# An antibody Fv at the surface of an unannotated bacterial protein

The starting design is a 220-residue antibody Fv that sits across two strands, a short helix and neighbouring loops of an unannotated bacterial protein. All structures and binding changes described here are computed, and none is measured in the laboratory.

Target: MSELDITVKDVSGAQRQEVTVPGNAAALKIIAALVNQMNLPVNSPDNTPMSYKFHHEETGRQIKDEMTLLEAGVSNGDSLRLVPEIVAG

Starting design: VH: DVQLQESGPSLVKPSQTLSLTCSVTGDSVGSGLWSWIRKFPGNRLEYMGYVFKSGNTYYNPSLKSRISITRDTSKNQYYLDLNSVTTEDTATYYCANLKDDYWGQGTLVTVSA VL: DIVLTQSPATLSVTPGNSVSLSCRASQSVNIDLHWYQQKSHESPRLLIKFVSELASGIPSRFSGSGSGTDFTLSINSVETEDFGMYFCQQRGGRLDTFGGGTKLEIK

Here is the predicted structure of the unmutated complex.
């Protein structure tokens, strides 16, 4: 199992956690675990569903849900930001 | 500005422990990921391992039974201990933060009877 | 381990000419391939990150290209300050690895 030591931040940067995650798991799976662990909201104030995306600070790119972190160029010591998106219907 | 500087002995006898200190100014060793890298005669570079701000460490498997990387955030230093050295451990040792491209000047350590 | 093979080992060039340095990976490193320069008696310096992004302060005569397993560092119009060692590095696994280096020297 290929593990990565990273920092995960919420969109504001106010919440920061150092985590060890599997580098060969799909980003969507890791995001789901982190959203639950960090108790992040899953609905907007309008009660509209939200999902989260990883933004990789070091490349400036959003990571596709199906990509692994290693495929996206994430390495140890990197920072990922969880950015909410409104889910269309 | 961030500066890293290696310190420690330049000569170590076989079977002893090589101990180096990296002193960091301008940034905190409690923040980020801090590495040791060595360059052998003949210009081959080898990544040795890191300590991350979480306290987690990772070691090159070829060194795992012999290597320890630690830190002291109050002194803003991190350390390399390499046990049971042989002449094959003769190299220039660098401390580095690769993500931000900070490197020490390097220190040559010779392992010789 | 991911092995990075650099060629040529030594490249002699007259200032003003352009060169290309090769780095081949034993398996895909995706975009996590970087280039360093090391001059005599200096520490390594990052030139290119993520295959093709210039590091801060690096002249535009340096460029990087490639994908997967085959990568190239190009230097347009080599200047006298460019002579030294060049290393590729990958960070896409649990263990960072470096190539064996290419020495760029004056012809």
């Amino acid at each position: 199992m290929s593990e990565l030591d990273i920092t995960v931040k919420d969109v504001s940067g106010a919440q920061r956690q150092e985590v060890t995650v599997p580098g060969n798991a799909a980003a969507l799976k890791i995001i789901a675990a982190l959203v639950n662990q960090m108790n992040l909201p899953v609905n907007s104030p309008d009660n509209t569903p939200m999902s989260y995306k990883f933004h990789h600070e070091e490349t400036g790119r959003q990571i596709k849900d199906e990509m692994t972190l290693l495929e996206a160029g994430v390495s140890n010591g990197d920072s990922l930001r969880l950015v909410p998106e409104i889910v269309a219907g | 500005d961030v500066q890293l500087q290696e310190s420690g002995p330049s000569l170590v006898k076989p079977s002893q422990t090589l101990s180096l200190t990296c002193s960091v100014t301008g940034d905190s060793v409690g923040s980020g990921l801090w590495s040791w890298i060595r360059k052998f005669p003949g210009n081959r570079l080898e990544y040795m391992g890191y300590v991350f701000k979480s306290g987690n460490t990772y070691y090159n498997p070829s060194l795992k039974s012999r290597i320890s990387i630690t830190r002291d955030t109050s002194k803003n230093q991190y350390y390399l201990d390499l046990n049971s050295v042989t002449t094959e451990d003769t190299a220039t040792y660098y401390c580095a933060n690769l993500k931000d491209d900070y490197w020490g000047q390097g220190t040559l350590v010779t392992v010789s009877a | 381990d991911i092995v990075l093979t650099q060629s040529p080992a030594t490249l002699s060039v007259t200032p003003g000419n352009s060169v290309s340095l090769s780095c081949r990976a034993s398996q895909s490193v995706n975009i996590d391939l970087h280039w360093y320069q090391q001059k005599s008696h200096e520490s390594p310096r990052l030139l290119i990150k993520f295959v093709s992004e210039l590091a801060s302060g690096i002249p535009s005569r340096f460029s990087g290209s490639g994908s997967g397993t085959d990568f190239t560092l190009s230097i347009n119009s080599v200047e006298t300050e460019d002579f030294g060692m060049y290393f590729c590095q990958q960070r896409g696994g649990r263990l960072d690895t470096f190539g064996g280096g290419t020495k760029l020297e004056i012809k």

Numbering is sequential along each chain. Heavy-chain CDR-H2 covers the strands: Y50 hydrogen-bonds to target D5 and N76, F52 lies against D5, I6, E18 and G77, and K53 pairs with E18. Heavy-chain L33 rests on target N76 and G77, while heavy-chain K99 forms a salt bridge with E58. Light-chain residues 30 to 32 meet target E71 to G73, and light-chain F50 lies on E58 and T59.

Each candidate is compared with the working design, the best so far.

## The heavy-chain loops and their light-chain neighbours

For heavy-chain L33F+S54L with light-chain R94K, binding is predicted to weaken greatly relative to the starting design. Originally, L33 covers target N76 and G77, S54 touches E18, and R94 grazes the target's N-terminus and N76. The candidate has no reliable pose, so the responsible mutation cannot be identified.

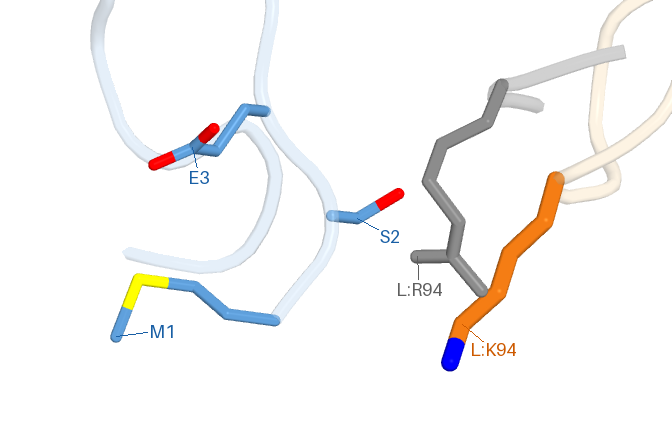
Light-chain R94K near target M1, S2 and E3, with the variant overlaid on the earlier pose (old side chain gray, new orange, target residues blue). Dashes in these pictures mark polar contacts in a single prediction; the text counts only contacts that most of the models share.

The heavy-chain K53S plus light-chain G92V variant is set against the starting design, and its predicted binding is superior. S53 gives up the lysine's salt bridge to target E18 and its contact with T7, but hydrogen-bonds to E18 instead. V92, like the glycine, only brushes target L70. Light-chain R91 gains a hydrogen bond to the N76 backbone, and heavy-chain K99 loses one to G77. These exchanges do not clearly explain the gain. Both mutations enter the working design.

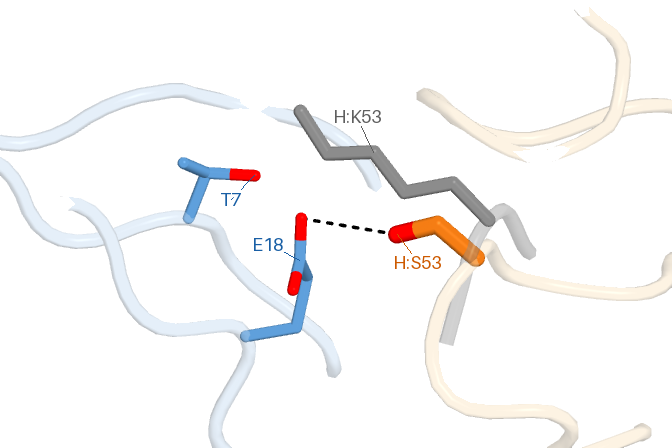
Heavy-chain K53S beside target T7 and E18.

With heavy-chain K99G and light-chain N30D present, the hold on the target is expected to loosen sharply. Glycine removes the salt bridge to target E58. N30 hydrogen-bonds to the L70 backbone and lies against E71, whereas D30 scarcely reaches E71. Removing a positive charge and adding a negative one plausibly both suit this acidic surface poorly.

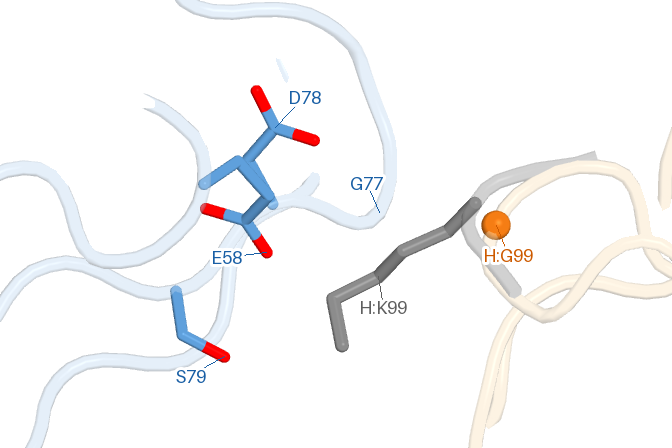
Heavy-chain K99G with target E58, G77, D78 and S79.

The predicted interaction between the target and the heavy-chain L33I+Y50P+K99N variant suffers badly. No dependable pose emerges. Proline cannot supply the tyrosine's hydrogen bonds to target D5 and N76, asparagine lacks the charge that pairs with E58, and isoleucine reshapes the side chain over N76 and G77. Any of these may contribute.

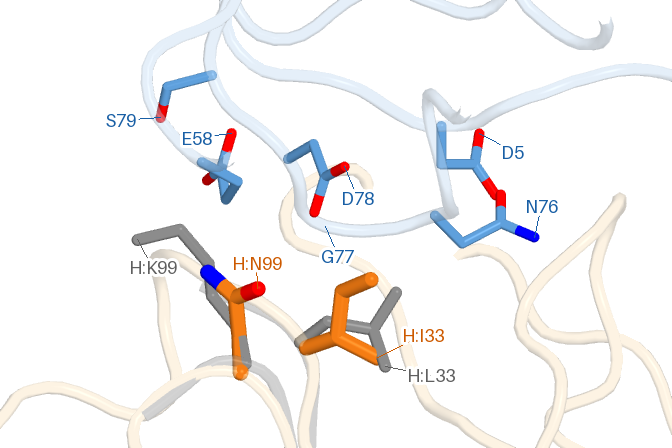
Heavy-chain K99N and L33I near target E58, N76 and G77, with the variant overlaid on the earlier pose.

## The acidic strands and the light-chain loops

Heavy-chain L33Y with light-chain R94H gives much weaker predicted binding than the working design. In that design, R94 forms salt bridges with target E3 and D5 and hydrogen-bonds to the E3 backbone. Histidine is shorter and mostly uncharged, while tyrosine at 33 may crowd N76 and G77. Both explanations are inferences, since the candidate's placement is uncertain.

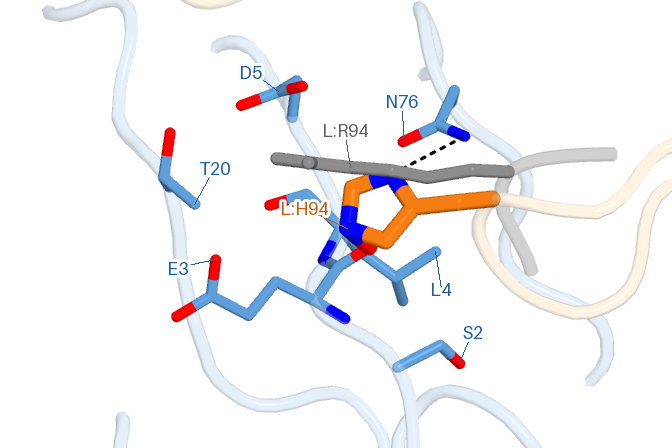
Light-chain R94H near target E3, D5 and N76.

Set against the working design, the light-chain F50D+G93A variant is predicted to be far inferior. F50 lies against target H56, E58 and T59, but D50 merely skims G73, and its charge may be unwelcome near E58. A93 keeps a backbone hydrogen bond to target N76 and adds contact with S2. Heavy-chain Y50 also loses its bond to N76.

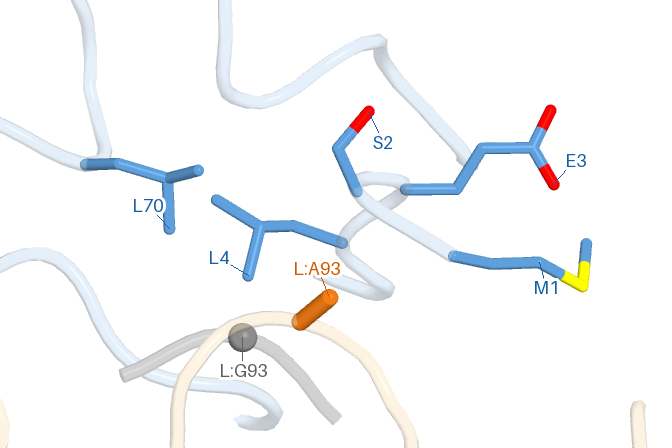
Light-chain G93A near target M1, S2, E3 and L70.

When light-chain F50M+R94I is present, the modelled hold loosens greatly. The Fv adopts a different pose, with M50 against target H55 and I94 contacting R61 and M67. The salt bridges to E3 and D5 are gone, as is the aromatic cover over E58 and T59, suggesting that one or both help position the Fv.

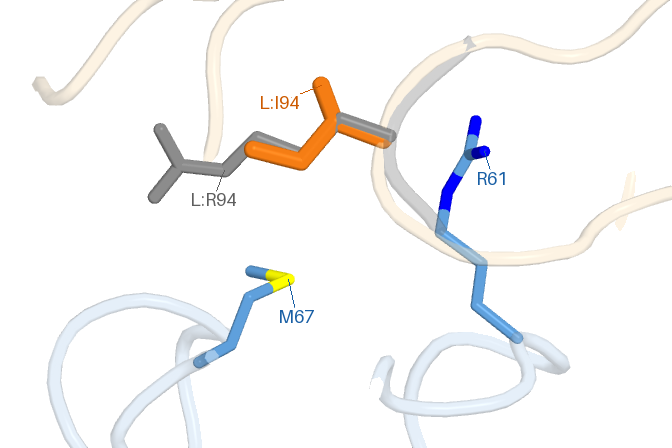
Light-chain R94I with target R61 and M67, with the earlier binder overlaid on the new pose.

The predicted interaction with the heavy-chain L33A plus light-chain D32H variant is essentially unaffected. Alanine gives up most of the leucine's contact with target N76 and G77. H32 trades the aspartate's hydrogen bond to S75 for one to the L70 backbone and lies against both L70 and G73, while light-chain N30 loses its contacts with L70 and E71. Gains and losses may cancel, and neither mutation is retained.

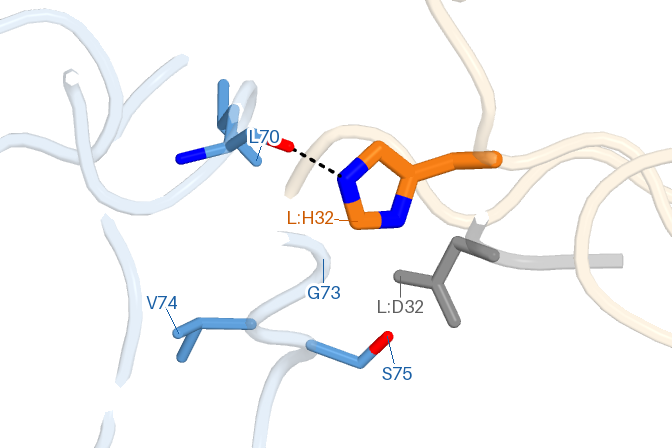
Light-chain D32H beside target L70, G73, V74 and S75.

Heavy-chain S53D with light-chain R94I is predicted to weaken binding severely. No credible pose is found. Aspartate puts a negative charge where serine hydrogen-bonds to target E18, and isoleucine cannot pair with E3 or D5, so both mutations probably worsen the charge match.

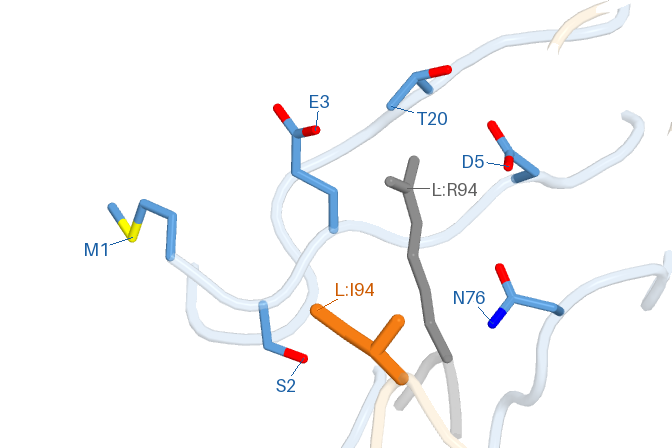
Light-chain R94I near target E3, D5 and N76, with the variant overlaid on the earlier pose.

Compared with the working design, the heavy-chain S54R plus light-chain R94Y variant shows far inferior predicted binding. Its pose is likewise unresolved. Arginine at 54 could in principle reach target E18, which the serine only grazes, but any such benefit appears insufficient when the charge facing E3 and D5 is removed.

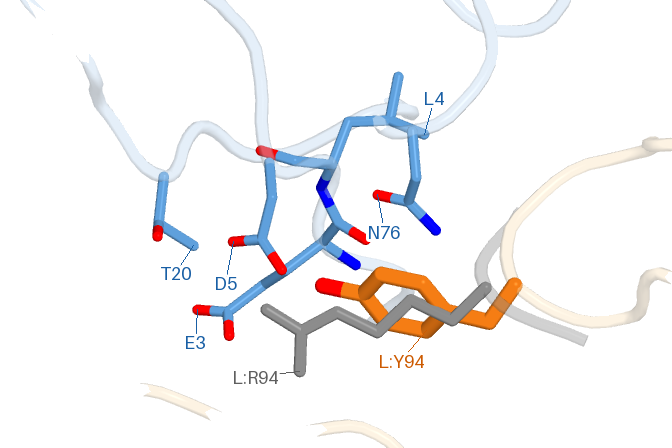
Light-chain R94Y near target E3, D5, T20 and N76.

## The L70 to G77 segment and the E18 edge

With heavy-chain L33I and light-chain D32N+E53Y in place, the hold is predicted to loosen. I33 preserves contact with target N76 and G77. N32 stays against G73 but lacks the hydrogen bond to S75, and Y53 adds only a glancing contact with R61. Heavy-chain Y50 and light-chain N30 lose their bonds to N76 and L70, respectively, so the cost may be spread across the interface.

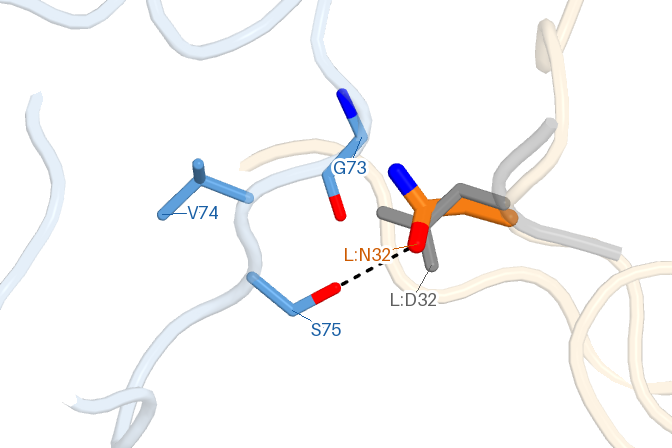
Light-chain D32N beside target G73, V74 and S75.

The predicted interaction between the target and the light-chain D32H+E53T variant benefits. H32 again hydrogen-bonds to the target L70 backbone and lies against L70 and G73, now with heavy-chain L33 intact. Position 53 has no lasting contact before or after, although removing two acidic side chains may favor this acidic target. Heavy-chain S54 gains hydrogen bonds to E18, while heavy-chain N56 loses those to D5 and T20. Both mutations are carried forward.

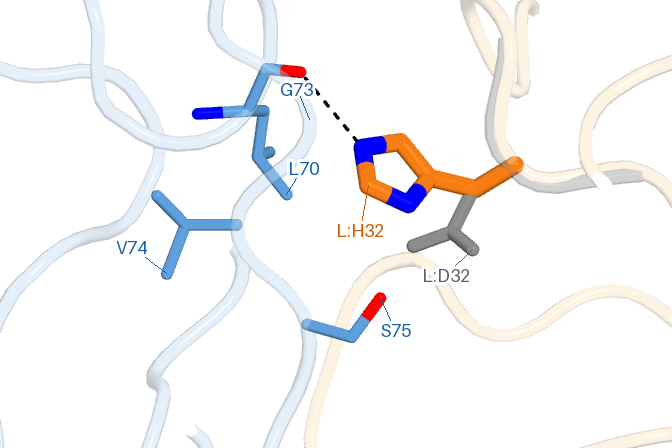
Light-chain D32H beside target L70, G73, V74 and S75, with the earlier binder overlaid on the new pose.

For heavy-chain L33F+K99G, predicted binding falls far below that of the working design. The complex cannot be placed reliably. Glycine forfeits the salt bridge to target E58, and the phenyl ring may be too large for the leucine's place against N76.

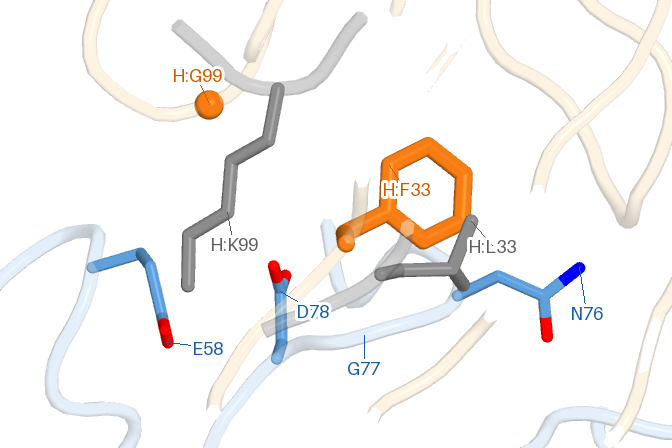
Heavy-chain L33F and K99G with target E58, N76, G77 and D78.

The heavy-chain S54N plus light-chain N30G+D96T variant proves superior to the working design in predicted binding. N54 stays against target E18 without the serine's hydrogen bonds, G30 gives up faint contacts with L70 and E71, and position 96 makes no stable contact in either form. The contacts do not explain the gain, though shedding another negative charge may help. All three mutations join the working design.

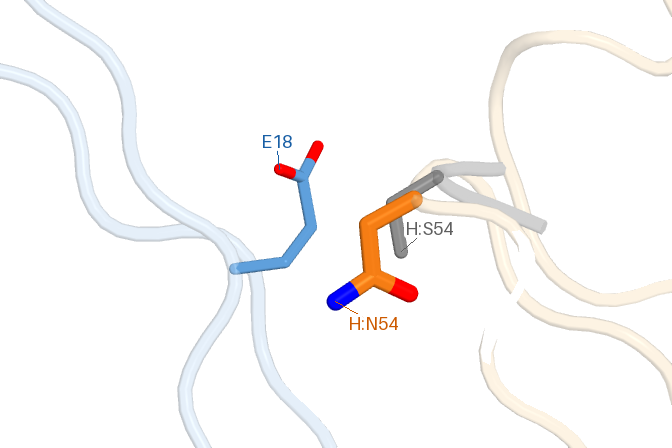
Heavy-chain S54N beside target E18.

Once heavy-chain L33N+K99S is introduced, the hold is expected to loosen markedly. N33 keeps contact with target G77 but not N76. S99 hydrogen-bonds to D78, seemingly a poor substitute for the E58 salt bridge. Light-chain R94 also loses its backbone hydrogen bond with E3 and its contact with N76.

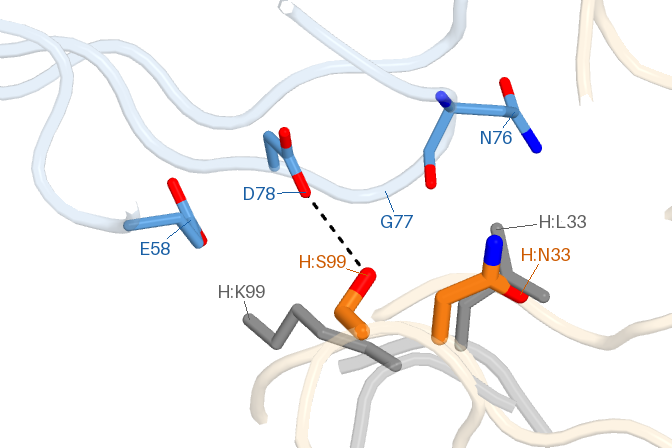
Heavy-chain K99S and L33N with target E58, N76, G77 and D78.

The modelled interaction with the light-chain G30L+H32N variant suffers greatly. L30 gains contact with target E71, and N32 hydrogen-bonds to S75 and the G73 backbone, but the histidine's hold on L70 disappears. Heavy-chain N56 regains its bonds to D5 and T20, while heavy-chain F52 leaves G77 and light-chain R94 loses its E3 backbone bond and N76 contact. The new contacts apparently do not compensate.

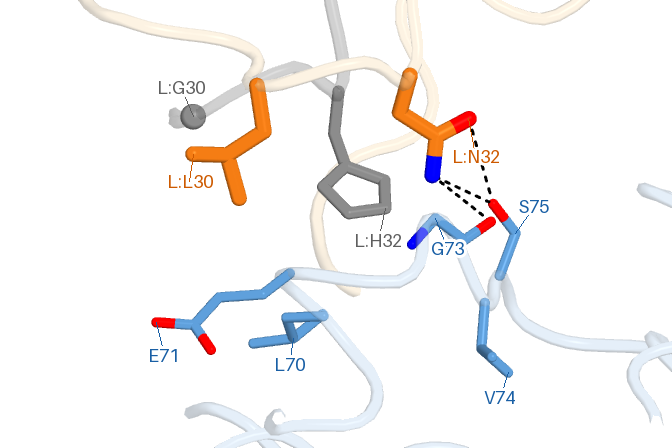
Light-chain H32N and G30L with target L70, E71, G73 and S75.

## The complete interface

The best design carries heavy-chain K53S+S54N and light-chain N30G+D32H+E53T+G92V+D96T. Its interface is modelled with confidence, and its predicted binding is far better than that of the starting design.

Final design: VH: DVQLQESGPSLVKPSQTLSLTCSVTGDSVGSGLWSWIRKFPGNRLEYMGYVFSNGNTYYNPSLKSRISITRDTSKNQYYLDLNSVTTEDTATYYCANLKDDYWGQGTLVTVSA VL: DIVLTQSPATLSVTPGNSVSLSCRASQSVGIHLHWYQQKSHESPRLLIKFVSTLASGIPSRFSGSGSGTDFTLSINSVETEDFGMYFCQQRVGRLTTFGGGTKLEIK

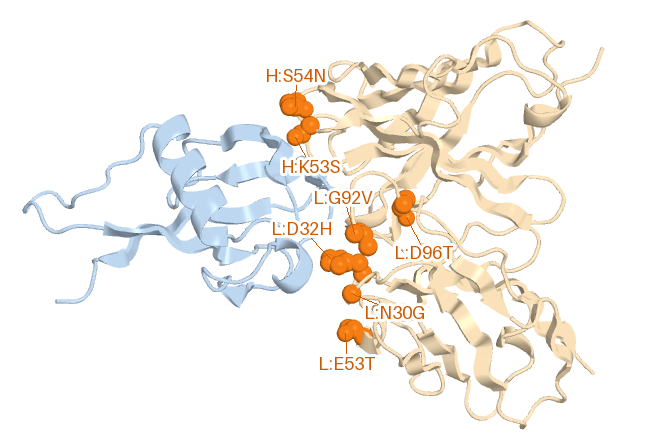
The whole final complex, with the target pale blue, the binder pale orange and side chains that differ from the start as orange spheres.

No candidate isolates one mutation, so preferences at individual positions are inferred. The predictions favor long, positively charged side chains at two sites: light-chain R94 facing target E3 and D5, and heavy-chain K99 facing E58. Every candidate that replaces either fares far worse, including the one with lysine at 94.

Between these sites, the predictions favor aromatic heavy-chain Y50 and F52 over target D5, I6, N76 and G77, with a medium-sized aliphatic residue such as heavy-chain L33 against N76 and G77. Light-chain H32 suits the L70 backbone and G73, and light-chain F50 supplies an aromatic ring at G73. Small, neutral polar residues at heavy-chain 53 and 54 suffice beside E18.

The predictions argue against aromatic residues at heavy-chain 33, asparagine at light-chain 32, replacement of light-chain F50, and new acidic side chains near target E18, E58 or E71.